# Design review of a nanobody against a cupin type-2 domain-containing protein

The target was a cupin type-2 domain-containing protein from an unclassified Pseudogymnoascus.

Target sequence: MASALKKVAPGPREEVTPIFQYELKNCPGMTIVGARVDYPAGGFTPPHRHGGAQVVAMVTEGGILSGMNDNPPELYSEGQSFVEMPGCHHTVGQNNSQTEKAKAIVIYVVQTEVVKSGFHNLMVLDEGWE

Starting nanobody, numbered sequentially along the chain: QVQLQESGGGLVQAGGSLRLSCAASGSSISNYNLGWYRQAPGKQRELVAVIISGNINYADSVKGRFTISRDNAKNTVYLQMDSLRPEDTAVYYCNAVRLRNMFLDYWGQGTQVTVSS

Folding the sequences together gives this model.
Amino acid sequence: MASALKKVAPGPREEVTPIFQYELKNCPGMTIVGARVDYPAGGFTPPHRHGGAQVVAMVTEGGILSGMNDNPPELYSEGQSFVEMPGCHHTVGQNNSQTEKAKAIVIYVVQTEVVKSGFHNLMVLDEGWE
Amino acid sequence: QVQLQESGGGLVQAGGSLRLSCAASGSSISNYNLGWYRQAPGKQRELVAVIISGNINYADSVKGRFTISRDNAKNTVYLQMDSLRPEDTAVYYCNAVRLRNMFLDYWGQGTQVTVSS
Repeated sequence: MASALKKVAPGPREEVTPIFQYELKNCPGMTIVGARVDYPAGGFTPPHRHGGAQVVAMVTEGGILSGMNDNPPELYSEGQSFVEMPGCHHTVGQNNSQTEKAKAIVIYVVQTEVVKSGFHNLMVLDEGWE
Repeated sequence: QVQLQESGGGLVQAGGSLRLSCAASGSSISNYNLGWYRQAPGKQRELVAVIISGNINYADSVKGRFTISRDNAKNTVYLQMDSLRPEDTAVYYCNAVRLRNMFLDYWGQGTQVTVSS
């Protein structure tokens, strides 16, 4: 029985900074979280899931290559957005450029119980990634 | 990595006031978004107040009675609790979420607040 090998990232990790957190009054039991994602040149996010959150990302600078589940990845540029449905496997997440930065605003809508002990459950990496 | 220690909890009568402090060490609180949470016996942890990107958000149940603040020079976060009610009885936890990697979060060990009628 072979053990899983540790994965090697093709580029540096993104930086994710929280902007806001509110319990939704018109959707009891749900919380909205906002964050800013900053990709360095060549930036890379390992494949992951978001703890059951509905996610919307809006690209604010540069281009982000994003792919979910079995779908081919697509390029999203400044002013464009993409969605990740609850349970979505975010299989490709990376800066489209090896020389320029990329940025996005990301919004999570998630059950409050998922974030009551912090945000760590909003980024669940696939096995073998760090 | 930041280490957080709460203090200032205790027994207080309804209508009274209490001020909680959260002393941070190992890192400056300027590198974090800061908050207070609480957990009453038999209940889940809930948000009380948080400072995110300079904005303050309070749970509806404490709005107008509690005030969160920070003093970067003293590396300390405060929760001023006024007009206390028995339903405010809980263990209060200080929380820090790292800027530029929000999936790193840190918690204190908690301080008990008991509000008697």

All structures and effects on binding were computed, not measured.

Step 1. Given Arg98 to Ser in CDR3, the binder was predicted to bind about as well as the starting design, which remained the baseline. Arginine had only grazed target Pro18, and serine stayed at the fringe of Val16 and Pro18, so the long side chain apparently contributed little directly.

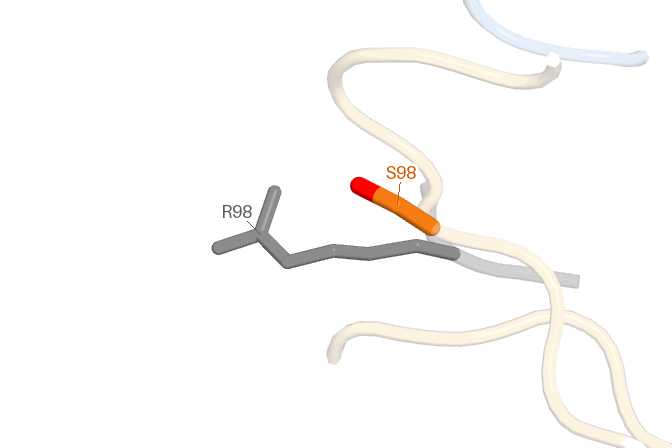
Arg98 to Ser, with the old side chain gray and the new one orange; target residues, blue in close-ups, are too distant to appear here. These views use one predicted model apiece and draw its polar contacts as dashes; a bond that most other predictions lack is treated as absent in the text.

Step 2. Asn57 to His in CDR2 was likely neutral for binding, and the baseline stood. Histidine still rested against target Tyr22 but lost asparagine's hydrogen bond to the backbone of target Gln21, suggesting that this bond was dispensable.

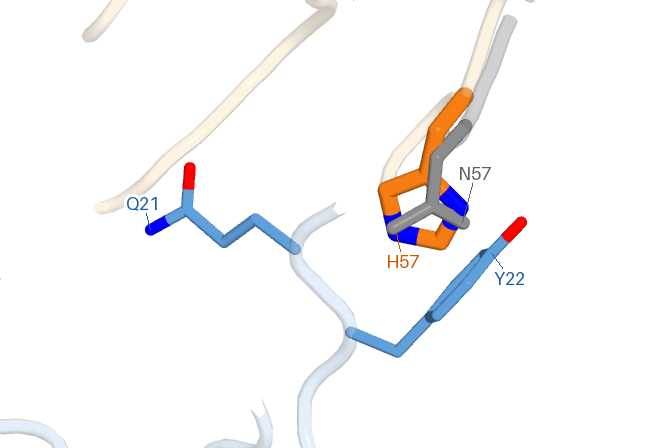
Asn57 to His, beside target Gln21 and Tyr22.

Step 3. Carrying Asn57 to Arg, the binder was expected to bind like the baseline, and the swap was not kept. Arginine also held on to target Tyr22 without bonding to Gln21, while binder Trp107 gained a hydrogen bond to the backbone of target Ser117. Position 57 seemed tolerant of both size and positive charge.

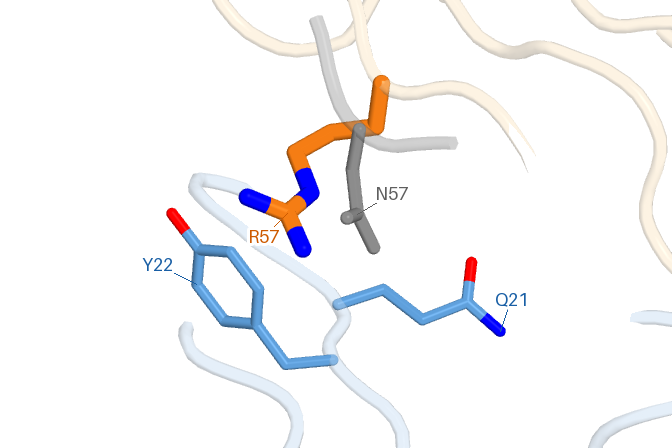
Asn57 to Arg, beside target Gln21 and Tyr22.

Step 4. With Ser53 to Ala in CDR2, the binder was improved in predicted binding and became the baseline. Alanine gave up a hydrogen bond to the backbone of target Pro18 and kept the contact with Ile19. A methyl group may have suited this nonpolar spot better than a hydroxyl, which must shed water to enter an interface.

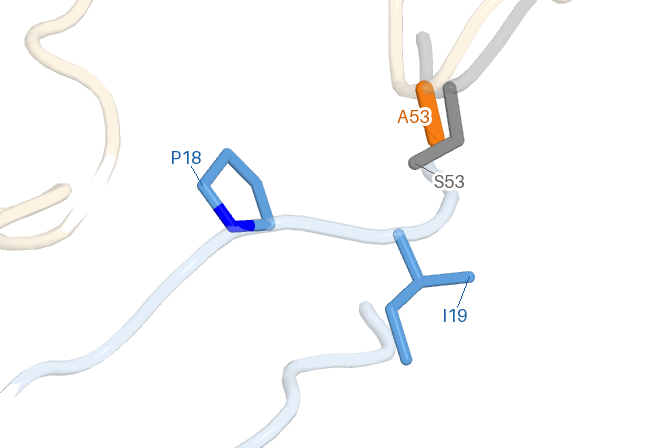
Ser53 to Ala, beside target Pro18 and Ile19.

Step 5. Given Asp105 to Glu in CDR3, the binder was predicted to bind far worse, and the swap was dropped. Glutamate kept the hydrogen bond to target His120, but its packing moved from that residue to Gly118. Packing also lapsed between binder Gln44 and target Lys116, and between binder Ala53 and target Ile19. The extra methylene may have nudged the whole binder out of place.

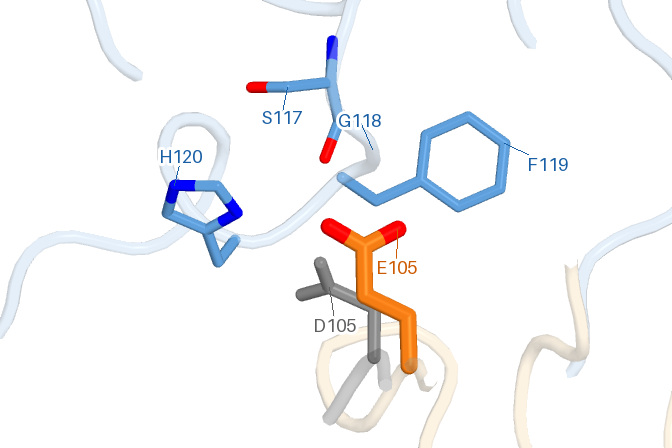
Asp105 to Glu, with target Ser117, Gly118, Phe119 and His120.

Step 6. Together, Ala53 to Gly, Arg100 to Glu, Asn101 to Phe and Asp105 to Thr were likely highly detrimental to binding, and none was kept. The variant could not be placed reliably on the target. In the baseline, binder Ala53 met target Ile19, Asp105 bonded to target His120, and Arg100 and Asn101 paired backbone to backbone with target Val16. Arg100 also formed a salt bridge with target Glu15, so glutamate may have been repelled, though no single swap could be blamed.

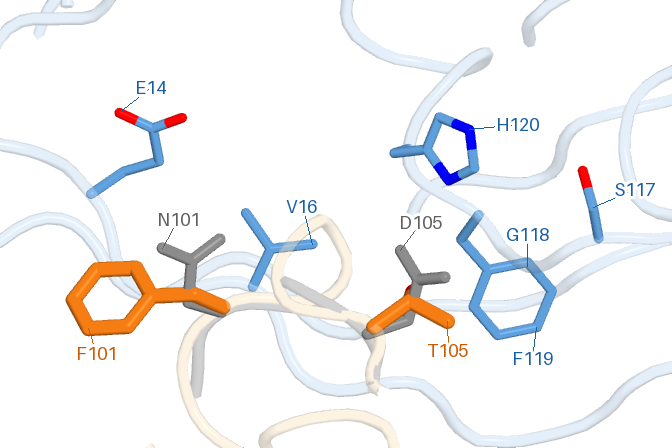
Asp105 to Thr and Asn101 to Phe, overlaid on the baseline pose, with target Glu14, Val16 and Ser117 through His120.

Step 7. Carrying Met102 to Glu in CDR3, the binder was expected to bind far worse than the baseline, so methionine stayed. It had nestled among target Val16, Pro18, Ala35, Tyr108 and Phe119 while its backbone bonded to that of Val16. The variant gave no dependable complex, plausibly because burying a charge in this hydrophobic pocket was too costly.

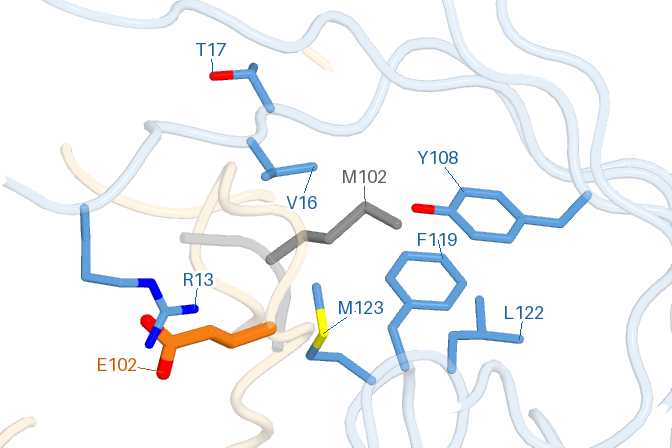
Met102 to Glu, overlaid on the baseline pose, with target residues including Val16, Tyr108 and Phe119.

Step 8. With Ile52 to Leu in CDR2, the binder was impaired in modelled binding, and the baseline held. Leucine touched the same target residues, Pro18, Ile19 and Phe20, but neighbouring binder Ala53 lost its contact with Ile19. Since the side chains are isomers, the fit against this strand probably depended on shape as well as hydrophobicity.

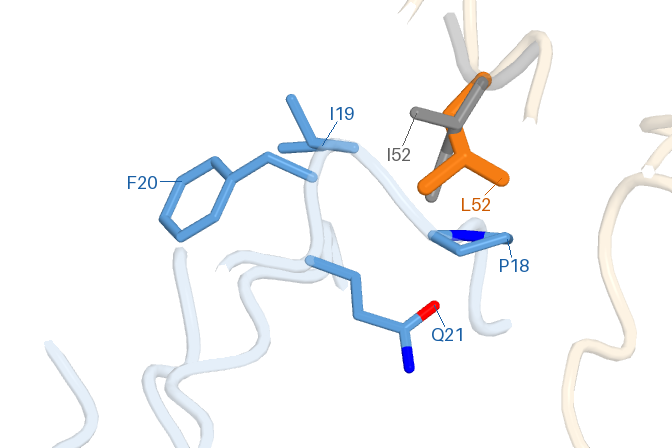
Ile52 to Leu, against target Pro18, Ile19, Phe20 and Gln21.

Step 9. Given Phe103 to Arg in CDR3, the binder was predicted to bind better and became the baseline. Phenylalanine had lain against target Val16, Phe119, His120, Leu122 and Met123. Arginine instead ran along Met123 and Leu125 and hydrogen-bonded to the Met123 backbone. Among other shifts, binder Asn33 gained a bond to the backbone of target Pro18, Leu99 met target Thr17, and Met102 traded target Ala35 for Leu122. The gain could have come from arginine's own contacts or from this wider resettling.

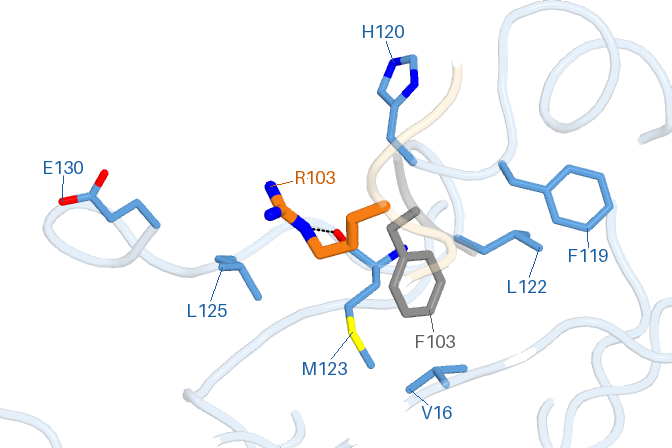
Phe103 to Arg, with target residues including Phe119, Leu122, Met123 and Leu125.

Step 10. Arg98 to Gly was likely detrimental to binding, and the baseline was retained. Both residues merely brushed target Val16 and Pro18. Nearby, binder Leu99 stopped packing against target Thr17 and took over Arg100's backbone hydrogen bond to it. Glycine may have loosened the loop, but the contacts gave no clear explanation.

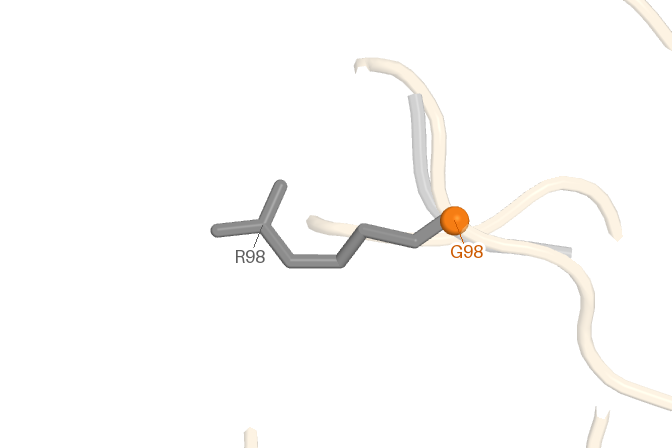
Arg98 to Gly, with no target residue near enough to be drawn.

Step 11. Carrying Ile52 to Asn, the binder was expected to bind far worse than the baseline and was set aside. Asparagine reached target Ile19 and Phe20 but no longer Pro18. Binder Ala53, Val97 and Asp105 also lost their packing against target Ile19, Phe119 and His120, respectively. A polar amide was presumably a poor cover for this nonpolar patch.

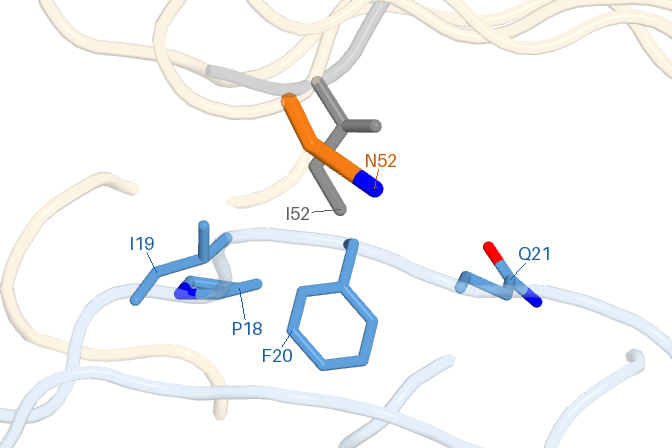
Ile52 to Asn, against target Pro18, Ile19, Phe20 and Gln21.

Step 12. With Asn33 to Ser in CDR1, plus Arg98 to Gly, Leu99 to Ile and Arg103 to Phe in CDR3, the binder was improved in predicted binding, and all four swaps entered the baseline. Ser33 lacked asparagine's bond to target Pro18, and Gly98 remained peripheral. Ile99 bonded to target Thr17 through its backbone, where leucine had packed. Phe103 gave up arginine's hydrogen bond and settled against target Val16, Phe119, Leu122 and Met123. No swap could be credited alone. Gly98 and Phe103 had each fared worse than arginine in single comparisons, so their effects were either outweighed or altered by the accompanying swaps.

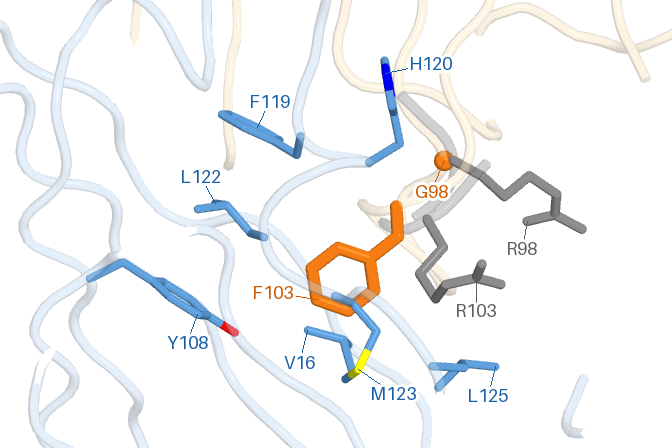
Arg103 to Phe and Arg98 to Gly, with target residues including Val16, Phe119, Leu122 and Met123.

Step 13. Given Asp105 to Glu on this new background, the binder was predicted to bind worse, and aspartate stayed. Glutamate kept the hydrogen bond to target His120 while its packing moved from Gly118 to His120, the reverse of step 5. Both directions came with a loss, which pointed to side-chain length more than to either packing partner.

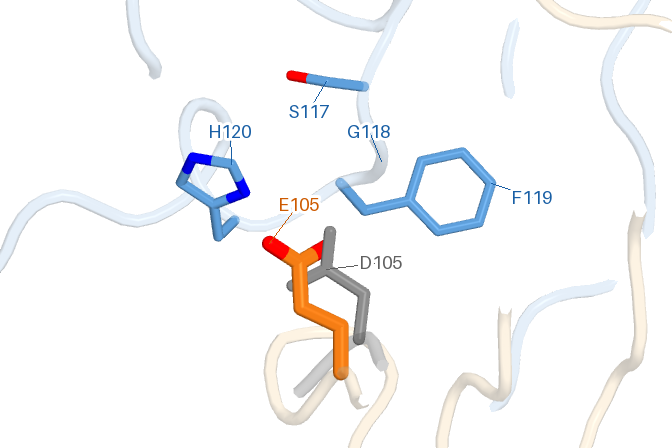
Asp105 to Glu, with target Ser117, Gly118, Phe119 and His120.

Step 14. The combination of Ser28 to Ile, Ser33 to Asp, Gly98 to Ser and Ile99 to Ser was likely very harmful to binding and was discarded. Local contacts hardly changed: position 28 had no stable partner, 33 and 98 only skimmed the target, and 99 kept its backbone bond to target Thr17. However, binder Ala53 lost target Ile19, and binder Asp105 lost both its contact with Gly118 and its bond to His120. The damage seemed indirect and could not be traced to one swap.

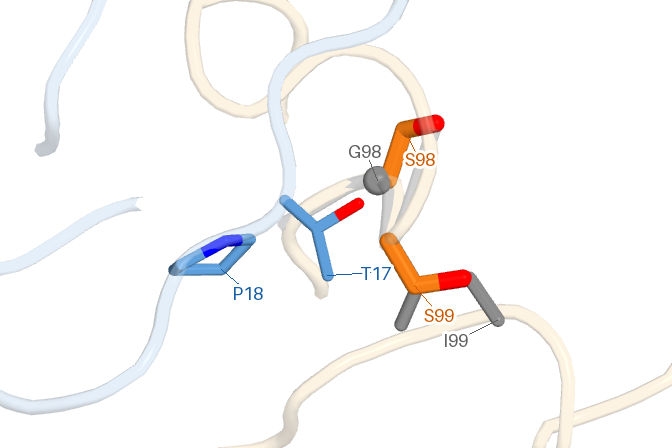
Ile99 to Ser and Gly98 to Ser, beside target Thr17 and Pro18.

Step 15. Carrying Met102 to Trp, the binder was expected to bind far worse than the baseline, and the swap was rejected. No trustworthy bound arrangement emerged. Although hydrophobic, the rigid indole was probably too bulky for the space methionine had filled among target Val16, Pro18, Ala35, Tyr108 and Phe119.

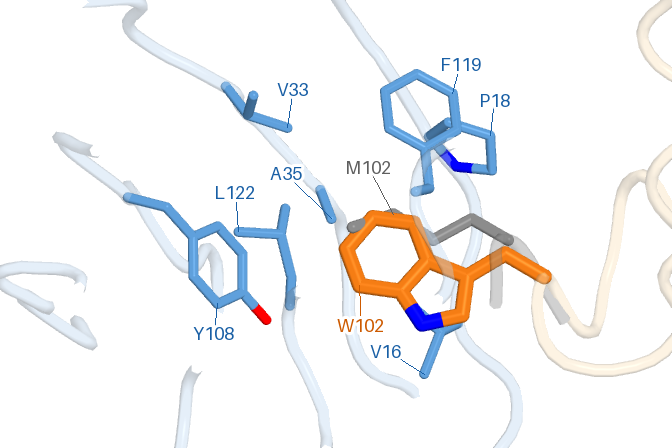
Met102 to Trp, overlaid on the baseline pose, with target residues including Val16, Pro18, Ala35, Tyr108 and Phe119.

Step 16. With Asp105 to Met, the binder was severely impaired in computed binding, and the baseline stood. Methionine touched target Gly118 and His120 but did not reproduce aspartate's hydrogen bond to the histidine. Nonpolar contact was apparently no substitute for a short polar partner.

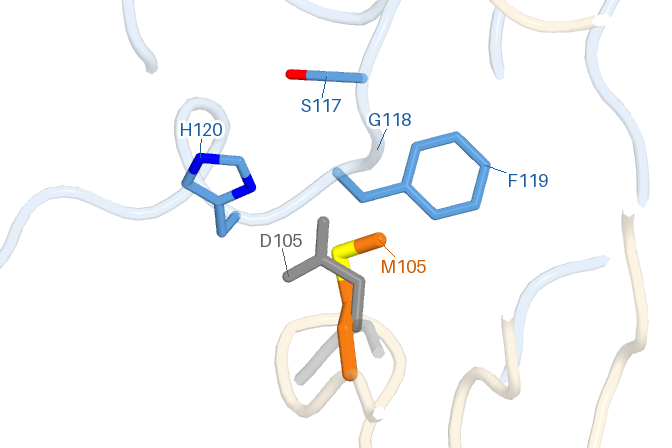
Asp105 to Met, with target Ser117, Gly118, Phe119 and His120.

The best design came from step 12 and was predicted to bind far better than the start, with a confidently modelled interface. It carried Asn33 to Ser, Ser53 to Ala, Arg98 to Gly and Leu99 to Ile, with position 103 back at phenylalanine.

Final sequence: QVQLQESGGGLVQAGGSLRLSCAASGSSISNYSLGWYRQAPGKQRELVAVIIAGNINYADSVKGRFTISRDNAKNTVYLQMDSLRPEDTAVYYCNAVGIRNMFLDYWGQGTQVTVSS

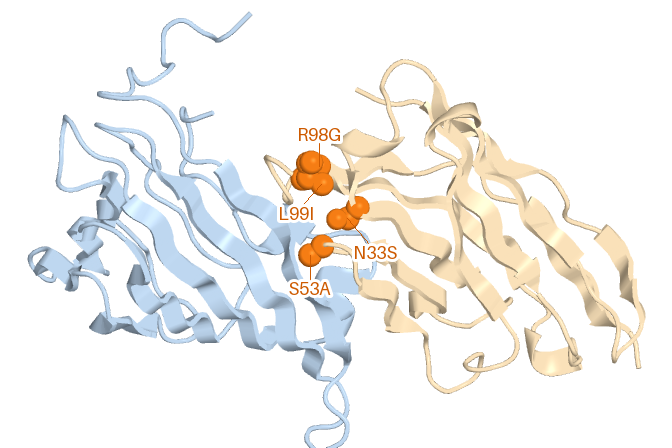
The final complex, with the target pale blue, the binder pale orange and the side chains that differ from the start as orange spheres.

Overall, the predictions favored a binder whose CDR3 backbone, at positions 99 to 102, bonded to the target strand at Val16 and Thr17, with a slim, flexible Met102 in the adjoining hydrophobic pocket. They favored a short Asp105 to hydrogen-bond with target His120 and, in CDR2, a beta-branched Ile52 and a small nonpolar Ala53 against target Pro18 through Phe20. Binder position 103 accepted phenylalanine or arginine through different contacts, and position 57 tolerated histidine and arginine. Salt bridges from binder Arg100 to target Glu15 and from binder Asp60 to target Lys25 were present but never tested alone.

The predictions argued against a negative charge or a bulky ring at binder position 102, a polar or differently branched residue at 52, and a longer or nonpolar one at 105. Swaps involving positions 33, 98 and 99 accompanied both gains and losses despite little side-chain contact, so these positions were best judged in combination.